A binder for this site on an AraC family transcriptional regulator from Fodinibius faces a mixed chemical problem. Greasy leucine, isoleucine and phenylalanine side chains lie among lysines, histidines and other polar groups, and covering the former can strip water from the latter.

Target sequence: MQEKKYCYKPIHLKLSLNILKKNLKQITSVQDWARYMGYSRSYFSTSFSEHFGETPYKCLCRVRYTQLHKATLQYPYKTSRAIAAEIGLKDEQALYKFLKRHYETNFTELREKLLYDKEYNN

Starting minibinder, 64 residues: MEFLKKMTTKRLLNLIYYLNTGGKGRLPVNLSEKDQKLSDAAHDEAMRRKAAGVDVAKADQEEQ

Folding the sequences together gives this model.
Amino acid sequence: MQEKKYCYKPIHLKLSLNILKKNLKQITSVQDWARYMGYSRSYFSTSFSEHFGETPYKCLCRVRYTQLHKATLQYPYKTSRAIAAEIGLKDEQALYKFLKRHYETNFTELREKLLYDKEYNN
Amino acid sequence: MEFLKKMTTKRLLNLIYYLNTGGKGRLPVNLSEKDQKLSDAAHDEAMRRKAAGVDVAKADQEEQ
């Protein structure tokens, strides 16, 4: 495509979760997610909530938490800084705040629990 | 998964939505490994259609 007429078309909102999961390291905010989907933040937020019954921010947090579990089990000895990067958080302080605010835990406690559950159940 | 290529774009999007949400009554759901692979394959097919010029973003608006 060599002409300016070709533009990125918006991605259907039903694909929002797949887009987020595939780009989680790069999507650091709801605004980033909306940009990846091809919408303004306000339109994305309203339309996402209509399709999924929750805010994009709440969903982003839940996806980060799920990916944090996967990354911790896959890489049990990675540093907290490396694990933070896996879920689109800047550093270990952001990871600390994320876990404390939303899940009332910290990474040391979470990792210990996840590795115990893996050993016992596997 | 060749059956995904035979689905209409509307049905493909509805499949992806259903896999990711478990229907409207259970949001969000953790997918099994098998269901996650299906969701990823369906996503890839939708993106292939978009790259080929299909207006995936408006596929279900034509039903309204």

Every structure and binding verdict here is a prediction from a modeled interface, not a measurement. Each variant is built on, and compared with, the best design so far, called the template.

## Variant 1

Problem: L13, in binder helix 2, rests against target H12 and L15. What does L13N do?

Solution: It is predicted to be tolerated, and the template stays. Asparagine reaches the same partners, suggesting that leucine is not essential, although binder D44 and A46 lose their target contacts.

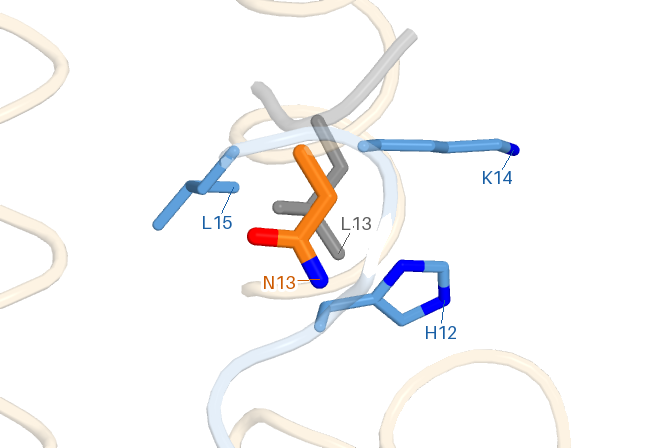
L13N is shown with the old side chain gray, the new one orange, and target H12, K14 and L15 blue. Dashes in these pictures mark polar contacts in a single prediction; some don't hold up in repeat predictions, and the text doesn't count them.

## Variant 2

Problem: Binder loop residue D60 touches and hydrogen-bonds to target H12, and forms a salt bridge with K14. How does D60A fare?

Solution: It ranks lower. Alanine still touches H12 but can form neither polar bond, a loss that probably outweighs a new contact between binder V29 and target T66.

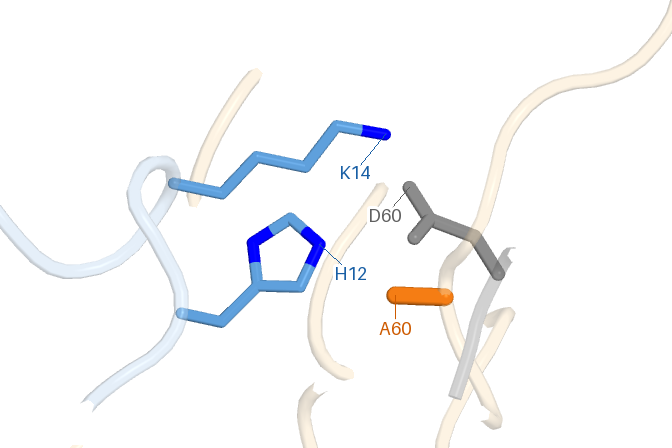
D60A appears beside target H12 and K14.

## Variant 3

Problem: H43, in binder helix 3, lies against target N18, I19 and K22. What follows from H43R?

Solution: The variant is far less likely to bind, by the model. No reliable binding arrangement emerges, so the cause is uncertain, but a long, positive arginine may sit badly beside target K22.

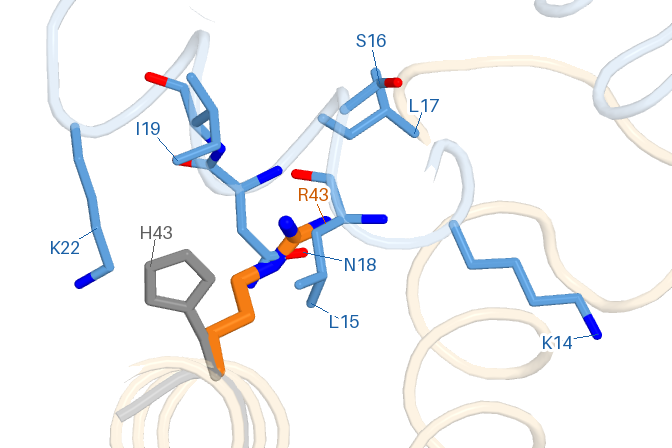
H43R is overlaid on the template's pose near target N18, I19 and K22.

## Variant 4

Problem: Binder D60 bonds with target H12 and K14. What happens with the longer side chain of D60E?

Solution: The change is predicted to be harmless but is not adopted. Glutamate preserves the hydrogen bond and salt bridge. Taken with D60A, this suggests that the carboxylate matters more than its exact reach.

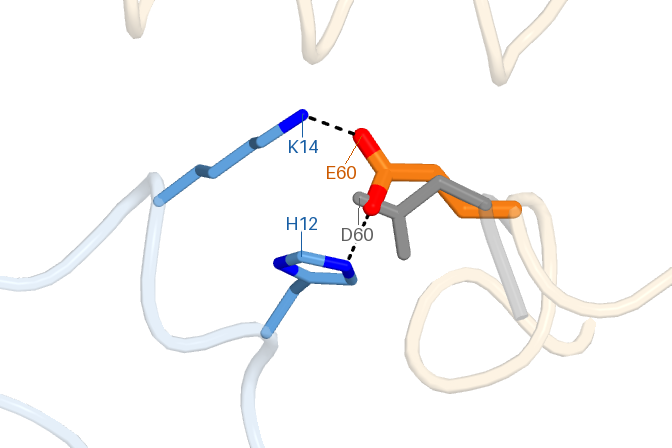
D60E is drawn with target H12 and K14.

## Variant 5

Problem: Binder T21, in helix 2, contacts target F52, while loop residue L31 grazes target K21. How does T21S+L31Y compare?

Solution: The pair is computed to be unfavorable. Neither new residue holds a lasting contact, and binder D44 loses its salt bridge to target K22. Removing threonine's methyl group may uncover F52, but neither change is tested alone.

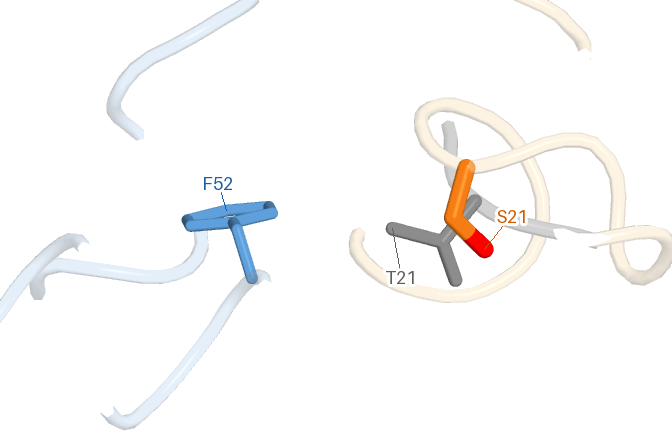
T21S is shown near target F52.

## Variant 6

Problem: In helix 2, binder Y17 lies against target K14 and F52 and hydrogen-bonds to the H51 backbone. Binder N20 touches target L17 and hydrogen-bonds to N18. What does Y17E+N20Q do?

Solution: It is predicted to be damaging. Q20 keeps both interactions, while E17 touches K14 and bonds to H51 but leaves F52. The lost aromatic contact is a plausible cause, though it is not isolated.

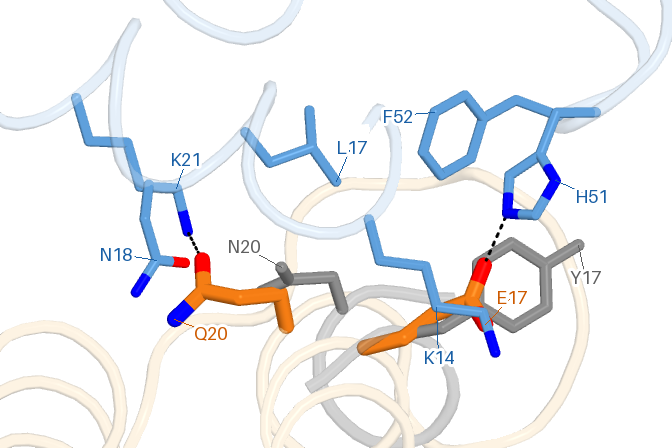
Y17E+N20Q appears among target K14, L17, N18, H51 and F52.

## Variant 7

Problem: Binder K50, in helix 3, leans on target K9 and I11. Does K50R make a difference?

Solution: It ranks higher and becomes the template. Arginine keeps both partners and adds hydrogen bonding with K9, including to its backbone. That bonding probably explains the gain, since the charge is unchanged. Elsewhere, binder D60 loses its packing against target H12.

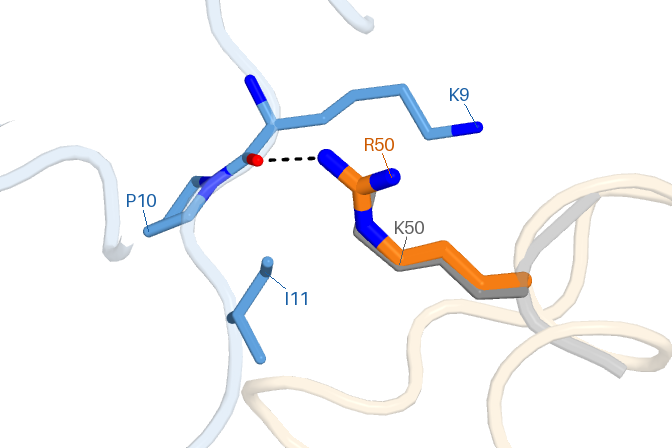
K50R is drawn beside target K9, P10 and I11.

## Variant 8

Problem: Binder loop residue L27 contacts target L17, F48, F52, E54 and C59, and its backbone bonds to R62. Binder H43 meets target N18, I19 and K22. What comes of L27P+H43F?

Solution: The pair is predicted to be advantageous, and both changes are carried forward. F43 adds target L15 to histidine's partners. P27 only skims F52, but binder P28 settles against target L17, F52 and E54. Binder D40 and A46 lose their links to target K22 and L15, respectively. Better hydrophobic cover by phenylalanine, the reseated loop, or both could be responsible.

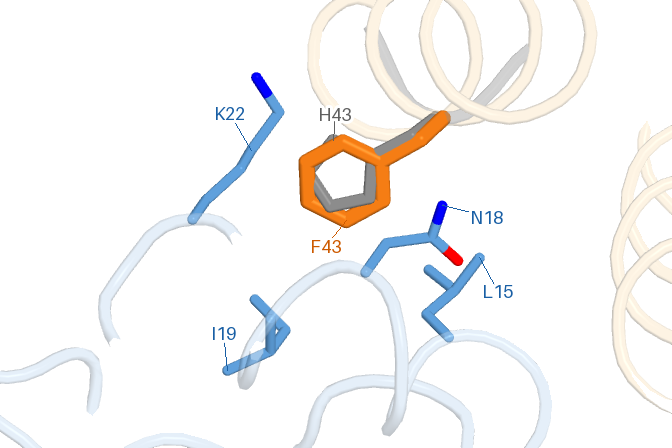
H43F is shown with target L15, N18, I19 and K22.

## Variant 9

Problem: Binder N20 touches target L17 and bonds to N18, while loop residue V56 brushes target H12 and L15. How does N20D+V56I fare?

Solution: By the model, this variant is more likely to bind, and it becomes the template. D20 keeps L17 but loses the hydrogen bond, and I56 adds a faint contact with target I11. These contacts hardly explain the gain, though a negative charge may suit the nearby target lysines.

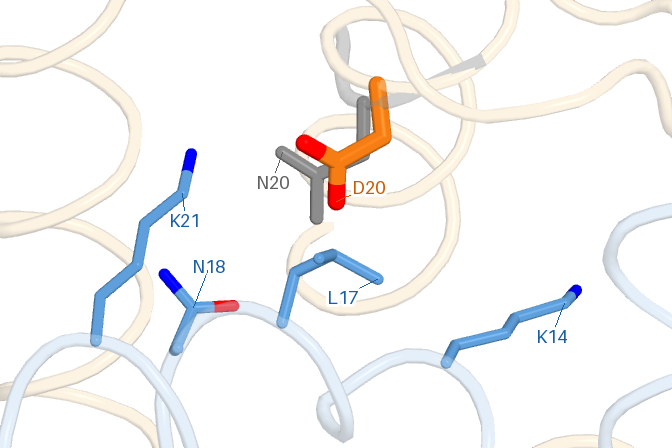
N20D appears among target K14, L17, N18 and K21.

## Variant 10

Problem: In the binder's loops, P28 rests on target L17 and F52 and bonds through its backbone to R62, while Q61 has no regular partner. What does P28L+Q61E do?

Solution: The ranking is about level, so the template stays. L28 merely grazes R62, E61 remains free, and binder N30 loses its bond to target T66. Binder R26 may compensate through a backbone bond to target F52 and a salt bridge to E54, despite nearing the positive R62.

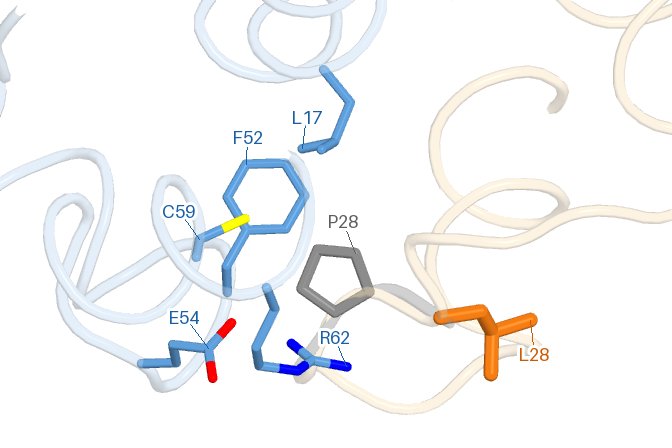
P28L is drawn with target L17, F52, E54 and R62.

## Variant 11

Problem: Binder L13 contacts target H12 and L15, and loop residue R26 lightly touches target F52. What follows from L13W+R26H?

Solution: The pair is predicted to be very harmful, and the binder cannot be placed reliably. Position 13 accepts the smaller asparagine, so tryptophan may be too bulky, but R26H could also contribute.

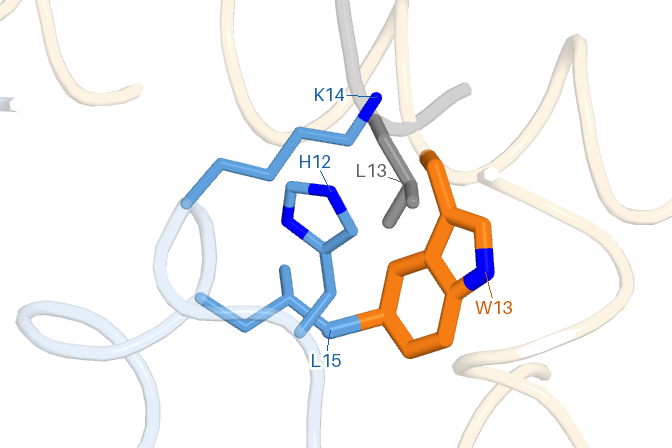
L13W is shown near target H12, K14 and L15.

## Variant 12

Problem: Binder I16, in helix 2, sits against target L15. How does I16V compare?

Solution: It is predicted to be tolerated, leaving the template unchanged. Valine still reaches L15, so the extra carbon seems dispensable. New contacts from binder D40 to target N18 and binder M47 to target I11 bring no clear advantage.

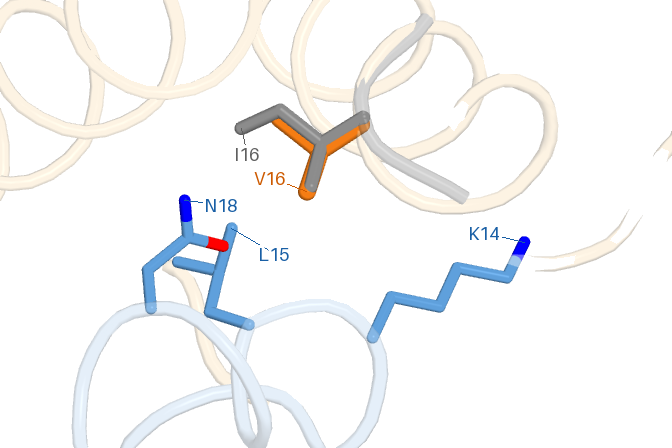
I16V appears beside target K14, L15 and N18.

## Variant 13

Problem: Binder D20 lies against target L17, and binder R26 skims target F52. What comes of D20H+R26E?

Solution: This variant ranks lower. H20 retains L17 and E26 brushes target H51 and F52, so contacts explain little. Charge may matter, as one acid disappears near the target's lysines and another appears near its E54.

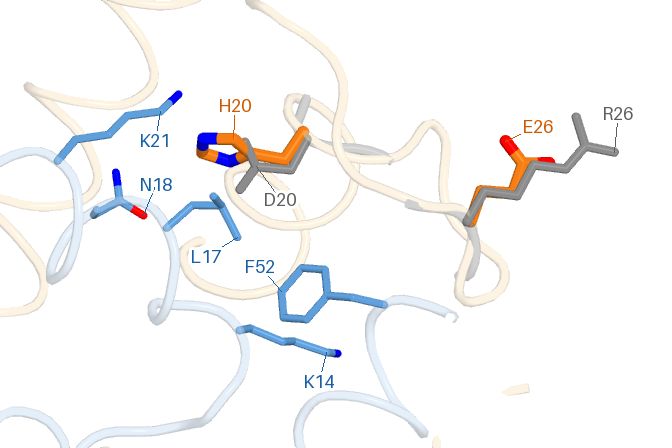
D20H+R26E is drawn with target K14, L17, K21 and F52.

## Variant 14

Problem: Binder R26 makes only a glancing contact with target F52. What does R26W do?

Solution: The change is computed to be strongly unfavorable. Tryptophan spreads over target F48, F52, E54 and C59 and hydrogen-bonds to E54, while binder D40 and I56 also gain contacts. However, binder Y17 loses its hold on target H51, and binder T21 leaves F52. The large ring may win its place by disturbing helix 2.

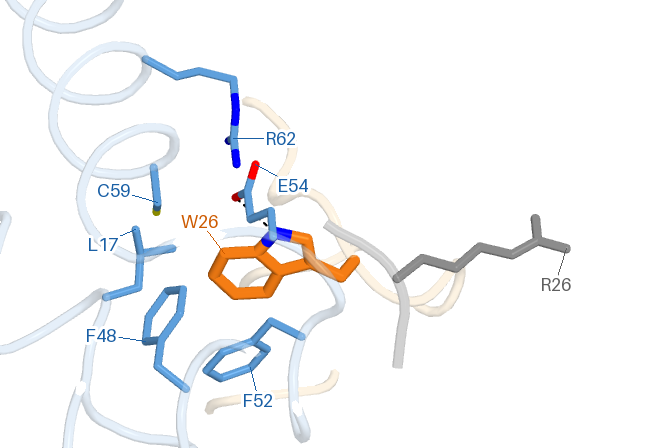
R26W appears among target F48, F52, E54 and C59.

## Variant 15

Problem: Neither binder E33, in helix 3, nor loop residue Q61 consistently touches the target. Does E33D+Q61E matter?

Solution: The pair is predicted to be harmless and is not kept. Both residues remain unengaged, which probably explains the neutral result.

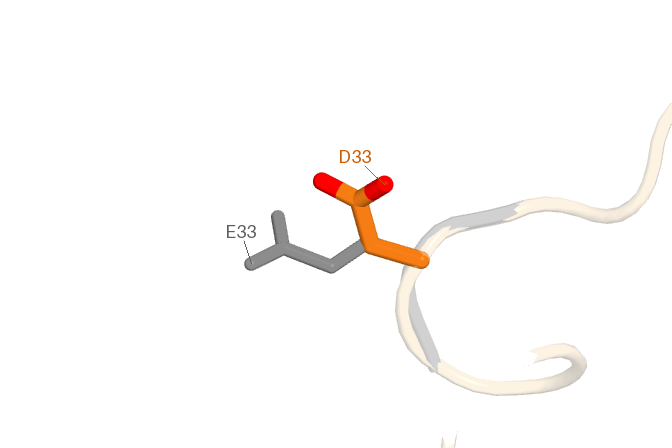
E33D is shown with no target residue close enough to draw.

## Variant 16

Problem: In helix 2, binder N14 hydrogen-bonds to target K14, and binder I16 meets target L15. How does N14D+I16V fare?

Solution: It ranks alongside the template, which stays. D14 forms a salt bridge with K14, V16 retains L15, and binder D40 and M47 gain the contacts seen with I16V alone. Both replacements appear to fill the old roles.

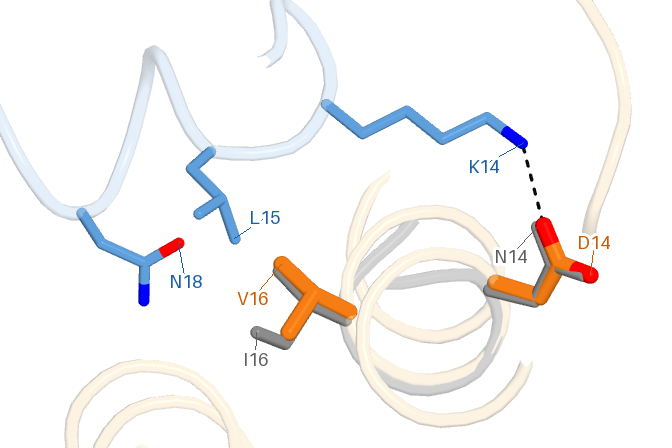
N14D+I16V is drawn near target K14, L15 and N18.

## Variant 17

Problem: Binder N14 hydrogen-bonds to target K14. What does N14D do alone?

Solution: It is predicted to be tolerated, without displacing the template. The salt bridge forms again but seems to add little, perhaps because K14 already pairs with binder D60, or because a charged group is costlier to pull from water.

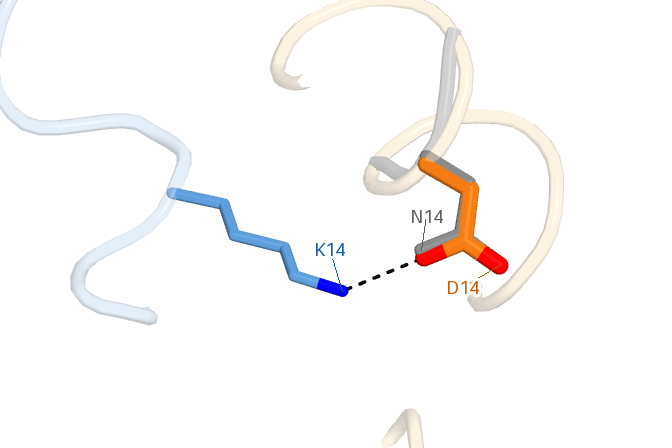
N14D appears beside target K14.

## Variant 18

Problem: Binder P28 engages target L17, F52 and R62, while binder D60 bonds to target H12 and K14. What follows from P28D+D60W?

Solution: The variant ranks far lower. W60 touches H12 and K14 without polar bonds, and D28 only grazes target K21. Binder P27 shifts onto target L17, F52 and C59, and binder N30 releases target T66. Losing the position 60 carboxylate probably hurts, as with D60A, and aspartate may suit the greasy patch poorly, but their shares are unknown.

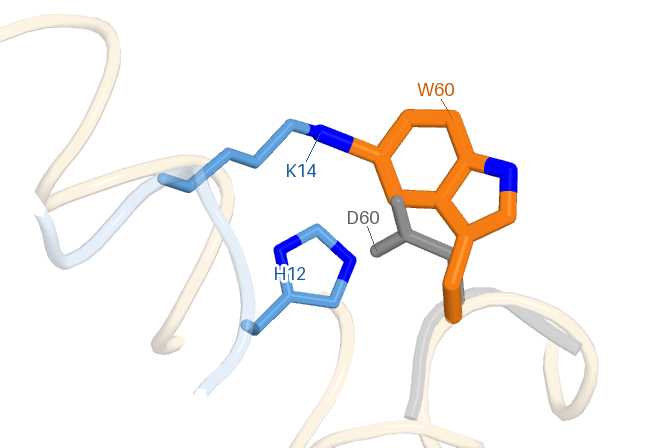
D60W is shown with target H12 and K14.

## Variant 19

Problem: Binder P28 covers target L17 and F52, with a backbone bond to R62. How does P28L fare alone?

Solution: It is predicted to be harmless, and the template stands. As in variant 10, L28 only brushes R62, binder N30 loses target T66, and binder R26 bonds to target F52 and E54. The loop appears to have an alternative, comparable arrangement that does not depend on Q61E.

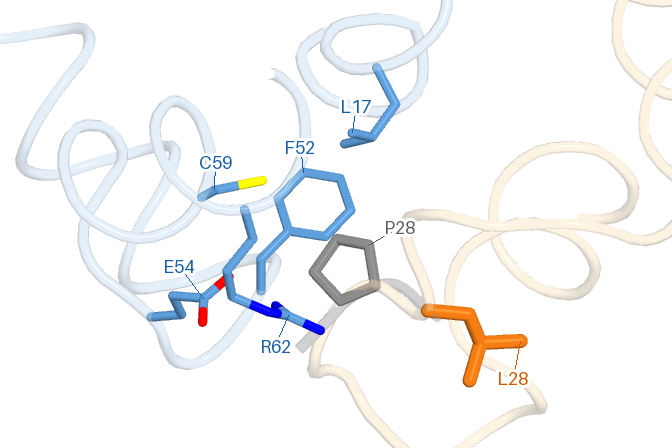
P28L appears near target L17, F52, E54 and R62.

## What this target wants

The best design is variant 9, which carries N20D+L27P+H43F+K50R+V56I. It ranks far higher than the starting design, and its interface is predicted with confidence.

Final sequence: MEFLKKMTTKRLLNLIYYLDTGGKGRPPVNLSEKDQKLSDAAFDEAMRRRAAGVDIAKADQEEQ

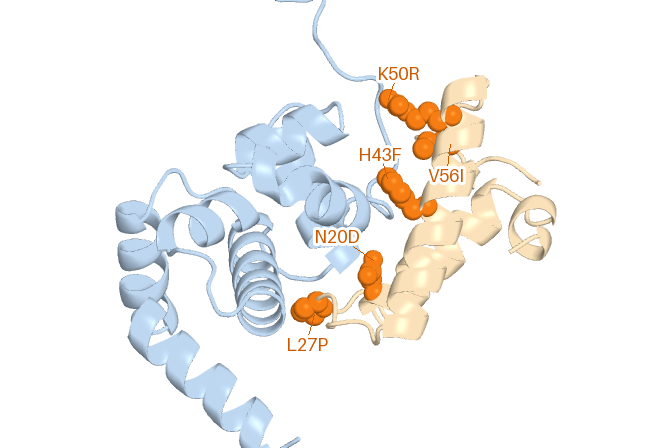
The final complex shows the target in pale blue and the binder in pale orange, with side chains that differ from the start as orange spheres.

The predictions favor nonpolar cover for target L15, L17, I19 and F52, bordered by polar bonds. Binder L13, I16, Y17, T21, P28 and F43 supply that cover. At the border, the model prefers an acid at binder position 60 for target H12 and K14, and arginine at 50 for the target K9 backbone. Binder Q36, S39 and D44 bond to target K21, N18 and K22, respectively, but are never varied. P27 with F43, and D20 with I56, are supported only as pairs.

The model tolerates asparagine at binder position 13, aspartate at 14, valine at 16 and leucine at 28. It disfavors arginine at 43, tryptophan at 26 and loss of the acid at 60. Paired changes also cast doubt on tryptophan at 13, aspartate at 28, D20H+R26E, and replacements that pull positions 17 or 21 off target F52. Added contact appears worthwhile only when it leaves the helices properly seated.